Interviewer: A cysteine sits in a loop of our target, a DUF371 domain-containing protein from Natranaeroarchaeum, at a site rich in polar and charged residues.

The target sequence is: MEERISAHGHKHVSADHASTFEVTTDDFLTPAGDCILAIEADRAPADFDPEFVDACQDAEATITATVEVGGMSQSVTGSGHPDLSFESDRSAVVRASDHVDDRTVTVNADHGAIGIDDEIVDALAAGTELTLTLEVE

The starting nanobody is: QVQLQESGGGLVQAGGSLRLSCVASGRSISDFSMVWFRQAPGKERKFVAAIRGGRTWYAESVKGRFTISRDNAKNTVHLQMNSLKPEDTAVYYCHSLDGDTLDQYWGKGTQVTVSS

Computed backbone of the complex, before any changes:
């Protein structure tokens, strides 16, 4: 099962945050927002199919987040969690920690924004389109 | 939970200076990203300056005139505004981002009015 979000980068993308990365519907990004990879997302967790959400609400579920940017692709793997609400209408956040709030789409992920390849980050800093695909098994 | 309170706004003549303060309570903000935004009447809120750790960033329109700084002992962020222009007239907002949870906090704003 999968869900997709389309967004685009911004000149202030740095991807320096160690424990998270984020795709947001916000139309701005400041330099202090070092977790944000892309802005003006077309969807948020509140838009996801209830069947996908139900599958993610299990600590034994594996959730793979794949970013596709400019013909490049990178994946990060994390876990489900029973408390994942998928109630945010603003942001999707991948977390390397076990912190859960209404934006969190996976926990215990392998890395945050700092683990994204420099070539992908450079393309995002040029404003390139990003597709985020979340797959649950 | 963090609460942010701005102060130091007011009326000043063009060419003058003001120093804004943003005092946080509830938790230490030493590891937070802190940002000043401003919003002129009828306009969208715009980035002014940011500080994270020892790094600072400025909007082009304020570079060289404004300085952001942090006093961790007082849990406070400052914006020193020099060579003020009428176009700097706005409500200035303090914003913080927790580096761990990504929780965001906003102050209620302080009015800055620069007269010619």
């Amino acid at each position: 099962m999968e869900e997709r979000i389309s967004a685009h980068g911004h000149k202030h993308v740095s991807a320096d945050h160690a424990s998270t990365f984020e795709v947001t519907t916000d139309d701005f990004l400041t330099p202090a927002g070092d977790c944000i990879l892309a802005i003006e997302a077309d969807r948020a967790p509140a838009d996801f199919d209830p069947e996908f959400v139900d599958a993610c609400q299990d600590a034994e579920a594996t959730i793979t987040a794949t970013v596709e940017v400019g013909g490049m692709s990178q994946s990060v793997t994390g876990s489900g969690h029973p408390d994942l609400s998928f109630e945010s209408d603003r942001s999707a956040v991948v977390r390397a920690s076990d912190h859960v709030d209404d934006r969190t789409v996976t926990v215990n992920a392998d890395h945050g924004a700092i683990g994204i390849d420099d070539e992908i980050v450079d393309a995002l800093a040029a404003g390139t389109e990003l597709t985020l695909t979340l797959e649950v098994e | 939970q963090v609460q942010l309170q701005e102060s130091g706004g007011g009326l000043v003549q063009a060419g003058g200076s003001l120093r804004l303060s943003c005092v946080a309570s509830g938790r230490s903000i030493s590891d937070f990203s802190m940002v000043w935004f401003r919003q002129a009447p009828g306009k969208e809120r715009k980035f002014v300056a940011a500080i994270r750790g020892g790094r600072t960033w400025y909007a082009e329109s304020v570079k060289g005139r404004f300085t952001i700084s942090r006093d961790n002992a007082k849990n406070t962020v400052h914006l020193q505004m020099n060579s003020l222009k009428p176009e700097d007239t706005a409500v200035y907002y303090c914003h913080s981002l927790d580096g761990d949870t990504l929780d965001q906090y906003w102050g209620k704003g302080t009015q800055v009015t620069v007269s010619s």

How do they meet?

Designer: Every structure and binding outcome here is a computational estimate, with nothing measured. That cysteine, target C35, lies against L102 of the binder's CDR3 loop, as do target T20 and V93. The CDR3 backbone hydrogen-bonds to target H17, R95 and R103. In CDR2, binder R52 forms a salt bridge with target D34, while binder F37, F47 and W57 cover target F28, T30 and P31.

Interviewer: The first step is G99S/D100I/T101R. How does it fare?

Designer: It is disfavored by the calculation. Binder G99 and T101 start with backbone hydrogen bonds to the target, and the variant has no reliable predicted placement. An arginine near target R95 and R103 may be repelled, but no mutation is isolated.

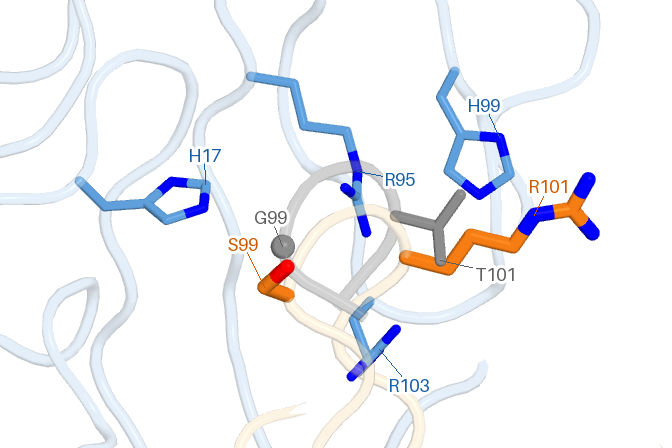
T101R and G99S near target H17, R95, H99 and R103, with old side chains gray, new ones orange and target residues blue. Each close-up shows one of several predicted models, with close polar atoms joined by dashes; the text goes by what most predictions agree on, which may be fewer bonds.

Interviewer: What about R55Y/L97Y/D103S?

Designer: The calculation disfavors it too, and cannot place it with confidence. Binder R55 and L97 only graze the target, but D103 has a salt bridge to target R103. Serine lacks that charge, which may contribute.

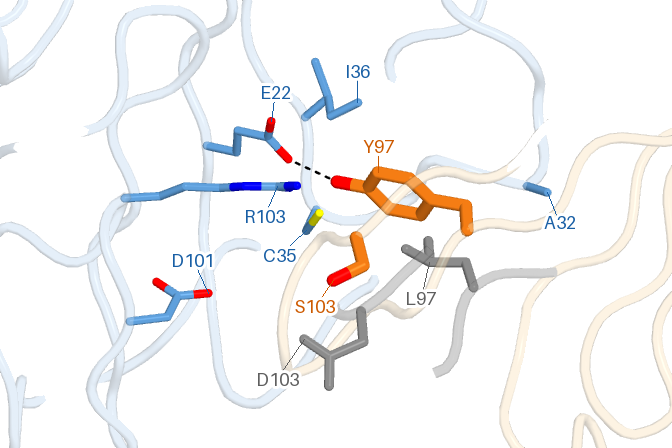
L97Y and D103S with target A32, D101 and R103.

Interviewer: And S33Y/R52D/L102K?

Designer: It is disfavored, so the starting sequence remains the working design. No dependable pose emerges. Plausibly, binder D52 repels target D34, and a charged lysine suits the nonpolar contacts of L102 poorly.

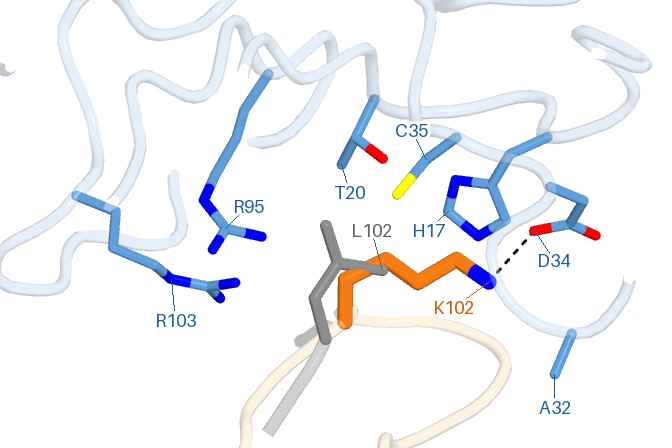
L102K among target H17, T20, C35 and R103.

Interviewer: What does L97Q do?

Designer: It is strongly favored by the calculation and becomes the working design. Binder L97 brushes target A32, whereas Q97 brushes target R103, and binder W57 now rests against A32. A polar side chain may suit this lightly contacted spot, but the contacts hardly explain so large a gain.

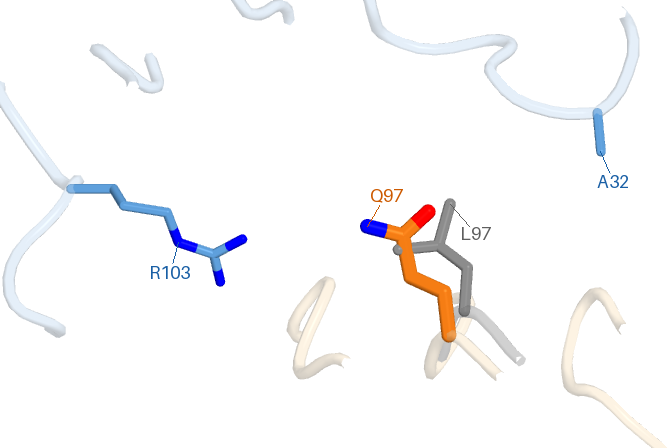
L97Q with target A32 and R103.

Interviewer: How about Q104R?

Designer: That is strongly disfavored. Binder Q104 only skims target R103. Arginine gains a salt bridge to target E22 but brings a positive charge close to R103, which may outweigh the gain in this design.

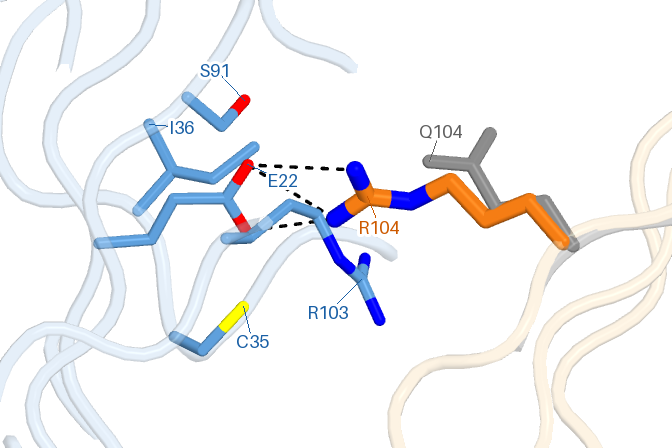
Q104R near target E22, S91 and R103.

Interviewer: What happens with S33G/R52K/L102I?

Designer: The calculation favors it, and all three mutations carry forward. Binder I102 keeps leucine's contacts and also fits against target H17 and R103, perhaps because it branches closer to the backbone. Binder K52 keeps the bridge to target D34, and binder D100 gains hydrogen bonds to target S19. In exchange, binder positions 33, 52 and 57 lose contacts with target A32, and binder T101 loses its backbone bond to target R103.

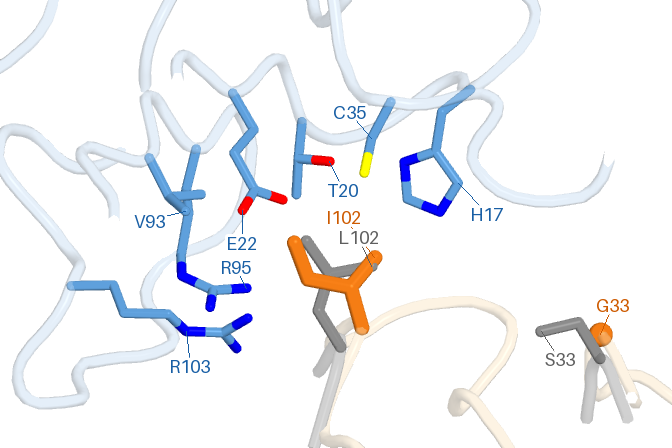
L102I and S33G with target H17, T20, C35, V93 and R103.

Interviewer: And R55H/I102F/D103V?

Designer: It is strongly disfavored, with no trustworthy pose. Phenylalanine may be too bulky for the space binder I102 fills, and valine cannot form a salt bridge with target R103.

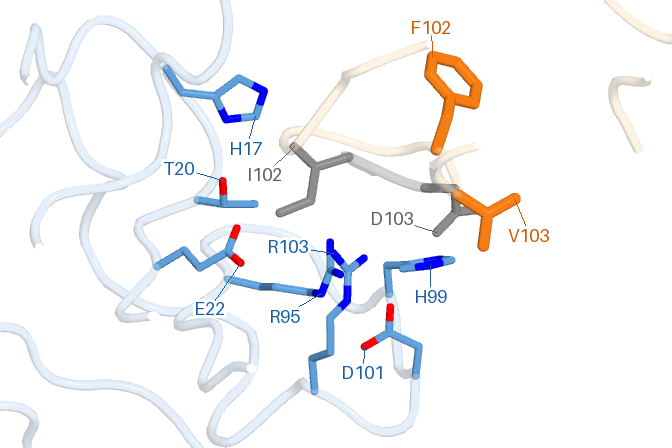
I102F and D103V laid onto the earlier pose, near target H17, T20, D101 and R103.

Interviewer: What comes of Q104D?

Designer: The calculation strongly disfavors it. Binder Q104 by now hydrogen-bonds to target R90. Aspartate makes that a salt bridge but lies near the negative target D26. The pose shifts, gaining contacts at target T30 and G33 while CDR3 loses backbone bonds to target H17, S19 and R95, probably a poor trade.

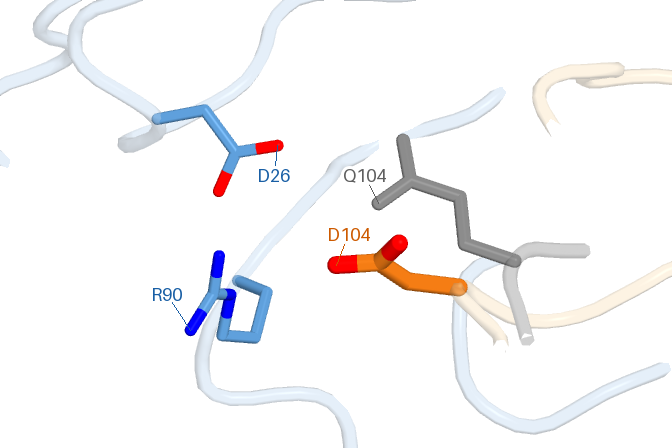
Q104D with target D26 and R90, the old binder laid onto the new pose.

Interviewer: How does T101S compare?

Designer: It is disfavored. Like threonine, serine lies against target H99 and bonds through its backbone to target R95. The contacts show no cause, though the missing methyl may loosen the fit.

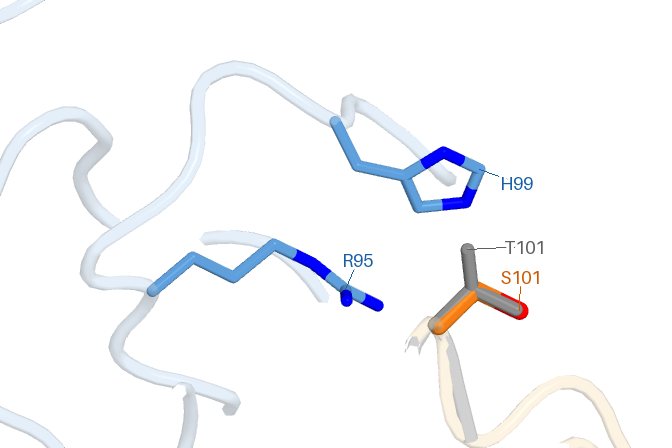
T101S beside target R95 and H99.

Interviewer: And V35L/T101V/I102K?

Designer: This step is strongly disfavored, and its placement is uncertain. Binder V35 has only marginal contacts, whereas I102 is enclosed by target residues including C35 and V93. Putting a charge there, near target R103, is a likely cost, though the other mutations may share the blame.

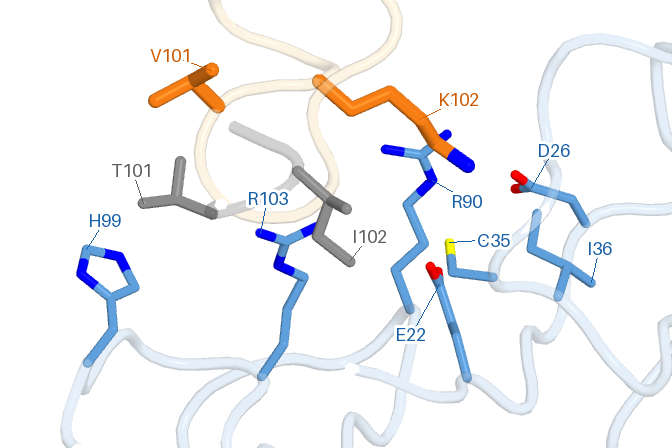
I102K and T101V laid onto the earlier pose, near target C35, H99 and R103.

Interviewer: What about T101I?

Designer: Isoleucine is strongly disfavored by the calculation, although the contacts with target R95 and H99 persist. Taken with the serine result, this suggests that threonine's size and hydroxyl both matter.

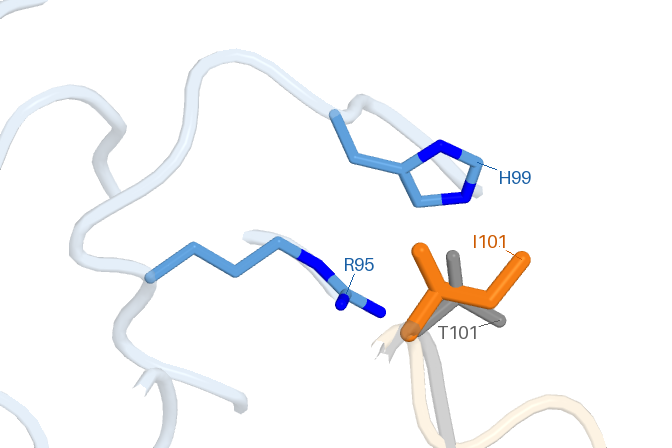
T101I beside target R95 and H99.

Interviewer: How does W57Y/D100M/I102A do?

Designer: It is strongly disfavored, and no convincing complex results. Alanine would leave much of binder I102's space empty, methionine cannot replace D100's side-chain bond to target S19, and tyrosine offers target P31 a smaller ring. Any of these could matter.

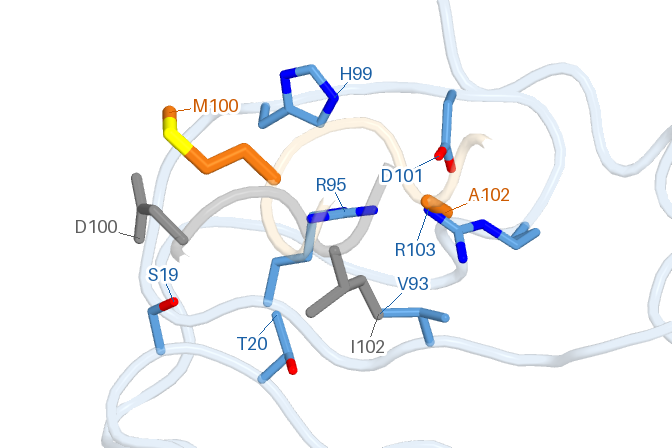
I102A and D100M laid onto the earlier pose, near target S19, T20 and V93.

Interviewer: And the reversal K52R?

Designer: The calculation strongly disfavors it. Arginine keeps the bridge to target D34 and even adds one to target D16, so the contacts do not explain the preference for lysine.

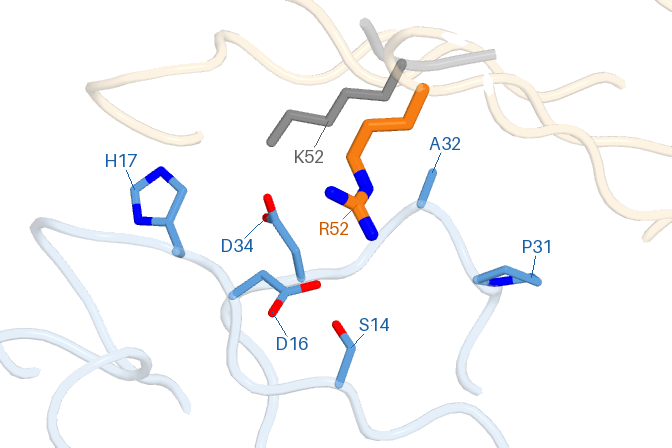
K52R with target D16, A32 and D34.

Interviewer: What about the reversal I102L?

Designer: That is also strongly disfavored. Leucine loses the close fit against target H17 and R103, and binder D100 loses its bonds to target S19, although binder T101 regains its backbone bond to R103. With only this residue changed, isoleucine's shape appears to help seat the neighboring loop.

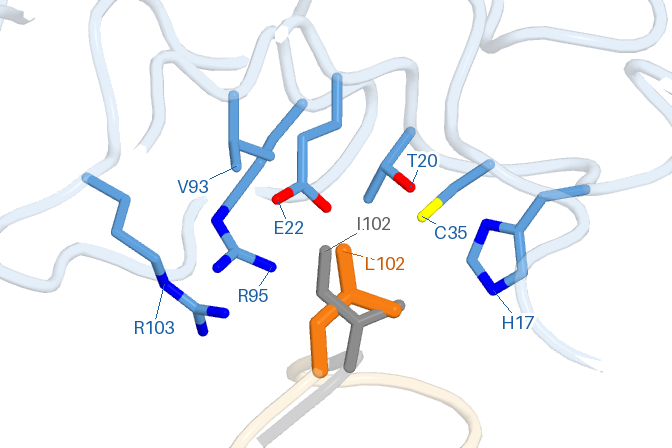
I102L among target H17, T20, C35, V93 and R103.

Interviewer: What happens with V35T/D100E/Q104R?

Designer: It is favored by the calculation and becomes the working design. Where binder V35 hardly reaches target T30, threonine rests against it and hydrogen-bonds to it. Binder E100 keeps a side-chain bond to target S19 but loses the backbone one. Binder W106 meets target F28, F47 trades target T30 for H12, T101 regains its backbone bond to target R103, and I102 leaves target T20.

Binder R104 gives up glutamine's bond to target R90 and bridges to target E22 near R103, just as when Q104R alone is disfavored. The changed surroundings may accommodate it, or its companions may offset a cost.

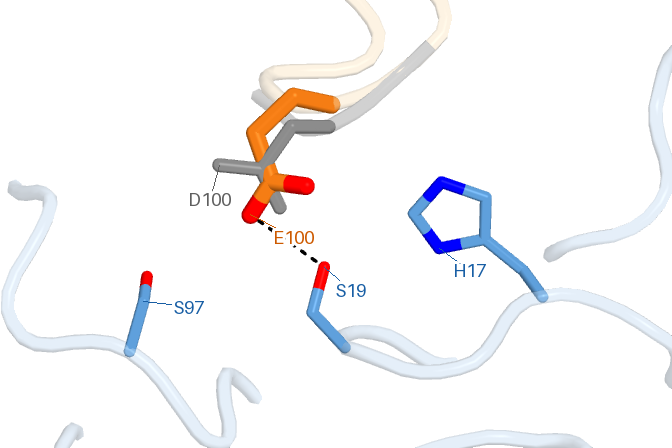
D100E near target H17, S19 and S97.

Interviewer: How does K52V fare?

Designer: Valine is strongly disfavored. It touches target A32 but gives up lysine's contact and salt bridge with target D34, suggesting that this spot needs reach and positive charge.

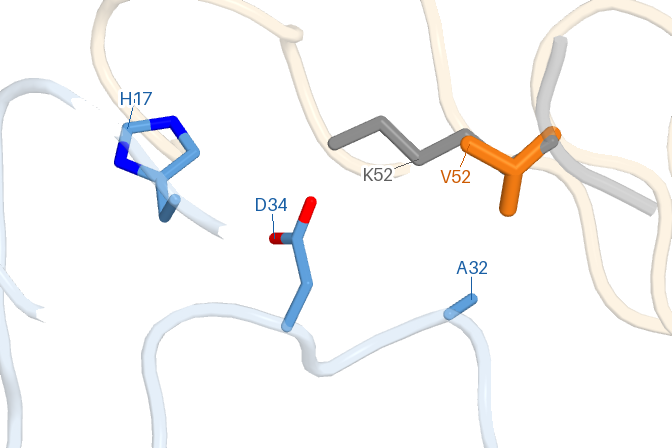
K52V with target H17, A32 and D34.

Interviewer: And G99Q/I102F/R104Y?

Designer: The calculation strongly disfavors it and finds no reliable pose. Replacing binder G99 may strain the backbone that bonds to target H17, phenylalanine may again crowd the site, and tyrosine cannot form a salt bridge with target E22.

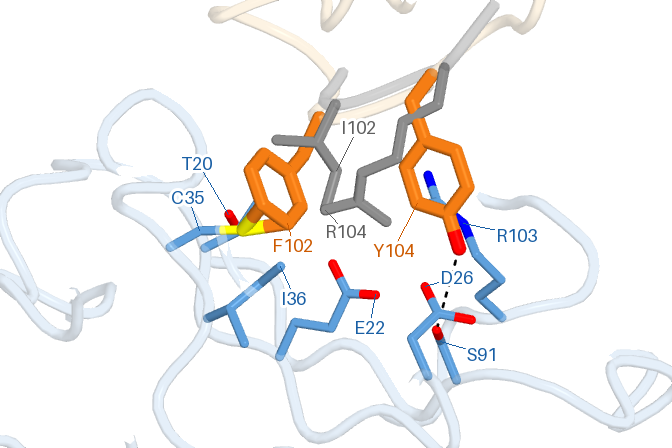
I102F and R104Y near target T20, E22, C35 and R103.

Interviewer: Which design comes out best?

Designer: The one carrying S33G/V35T/R52K/L97Q/D100E/L102I/Q104R. It is strongly favored over the start, and its interface is predicted with confidence.

Its sequence is: QVQLQESGGGLVQAGGSLRLSCVASGRSISDFGMTWFRQAPGKERKFVAAIKGGRTWYAESVKGRFTISRDNAKNTVHLQMNSLKPEDTAVYYCHSQDGETIDRYWGKGTQVTVSS

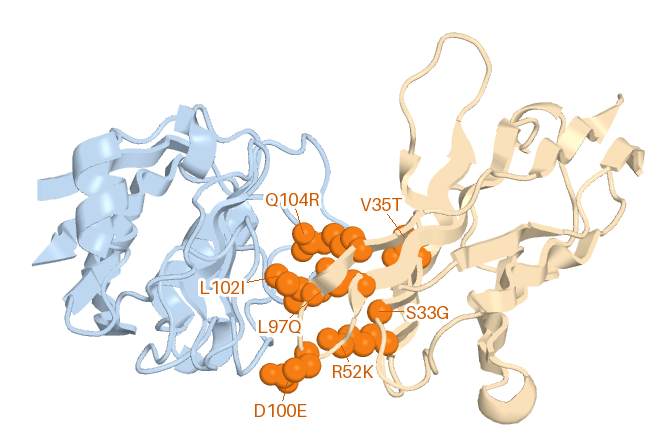
The final complex, with the target pale blue, the binder pale orange and side chains that differ from the start as orange spheres.

Interviewer: So what does this target want from a binder?

Designer: The predictions favor a CDR3 whose backbone bonds to target H17, R95 and R103, with isoleucine at binder 102 against target C35 and V93, and threonine at 101 against target H99. They favor lysine at binder 52, facing target D34, and glutamine over leucine at 97. Single mutations support each of those side chains.

Less directly supported are binder T35 and E100 as hydrogen-bonding partners for target T30 and S19, binder D103 opposite target R103, and aromatic residues over target F28, T30 and P31. Arginine at binder 104 is uncertain, being favored only in combination.

The predictions argue against leucine at binder 102, serine or isoleucine at 101, arginine or valine at 52, and aspartate at 104. Charged, tiny or aromatic residues at 102 also look unsuitable, though they appear only alongside other mutations. An added salt bridge does not by itself ensure better predicted binding.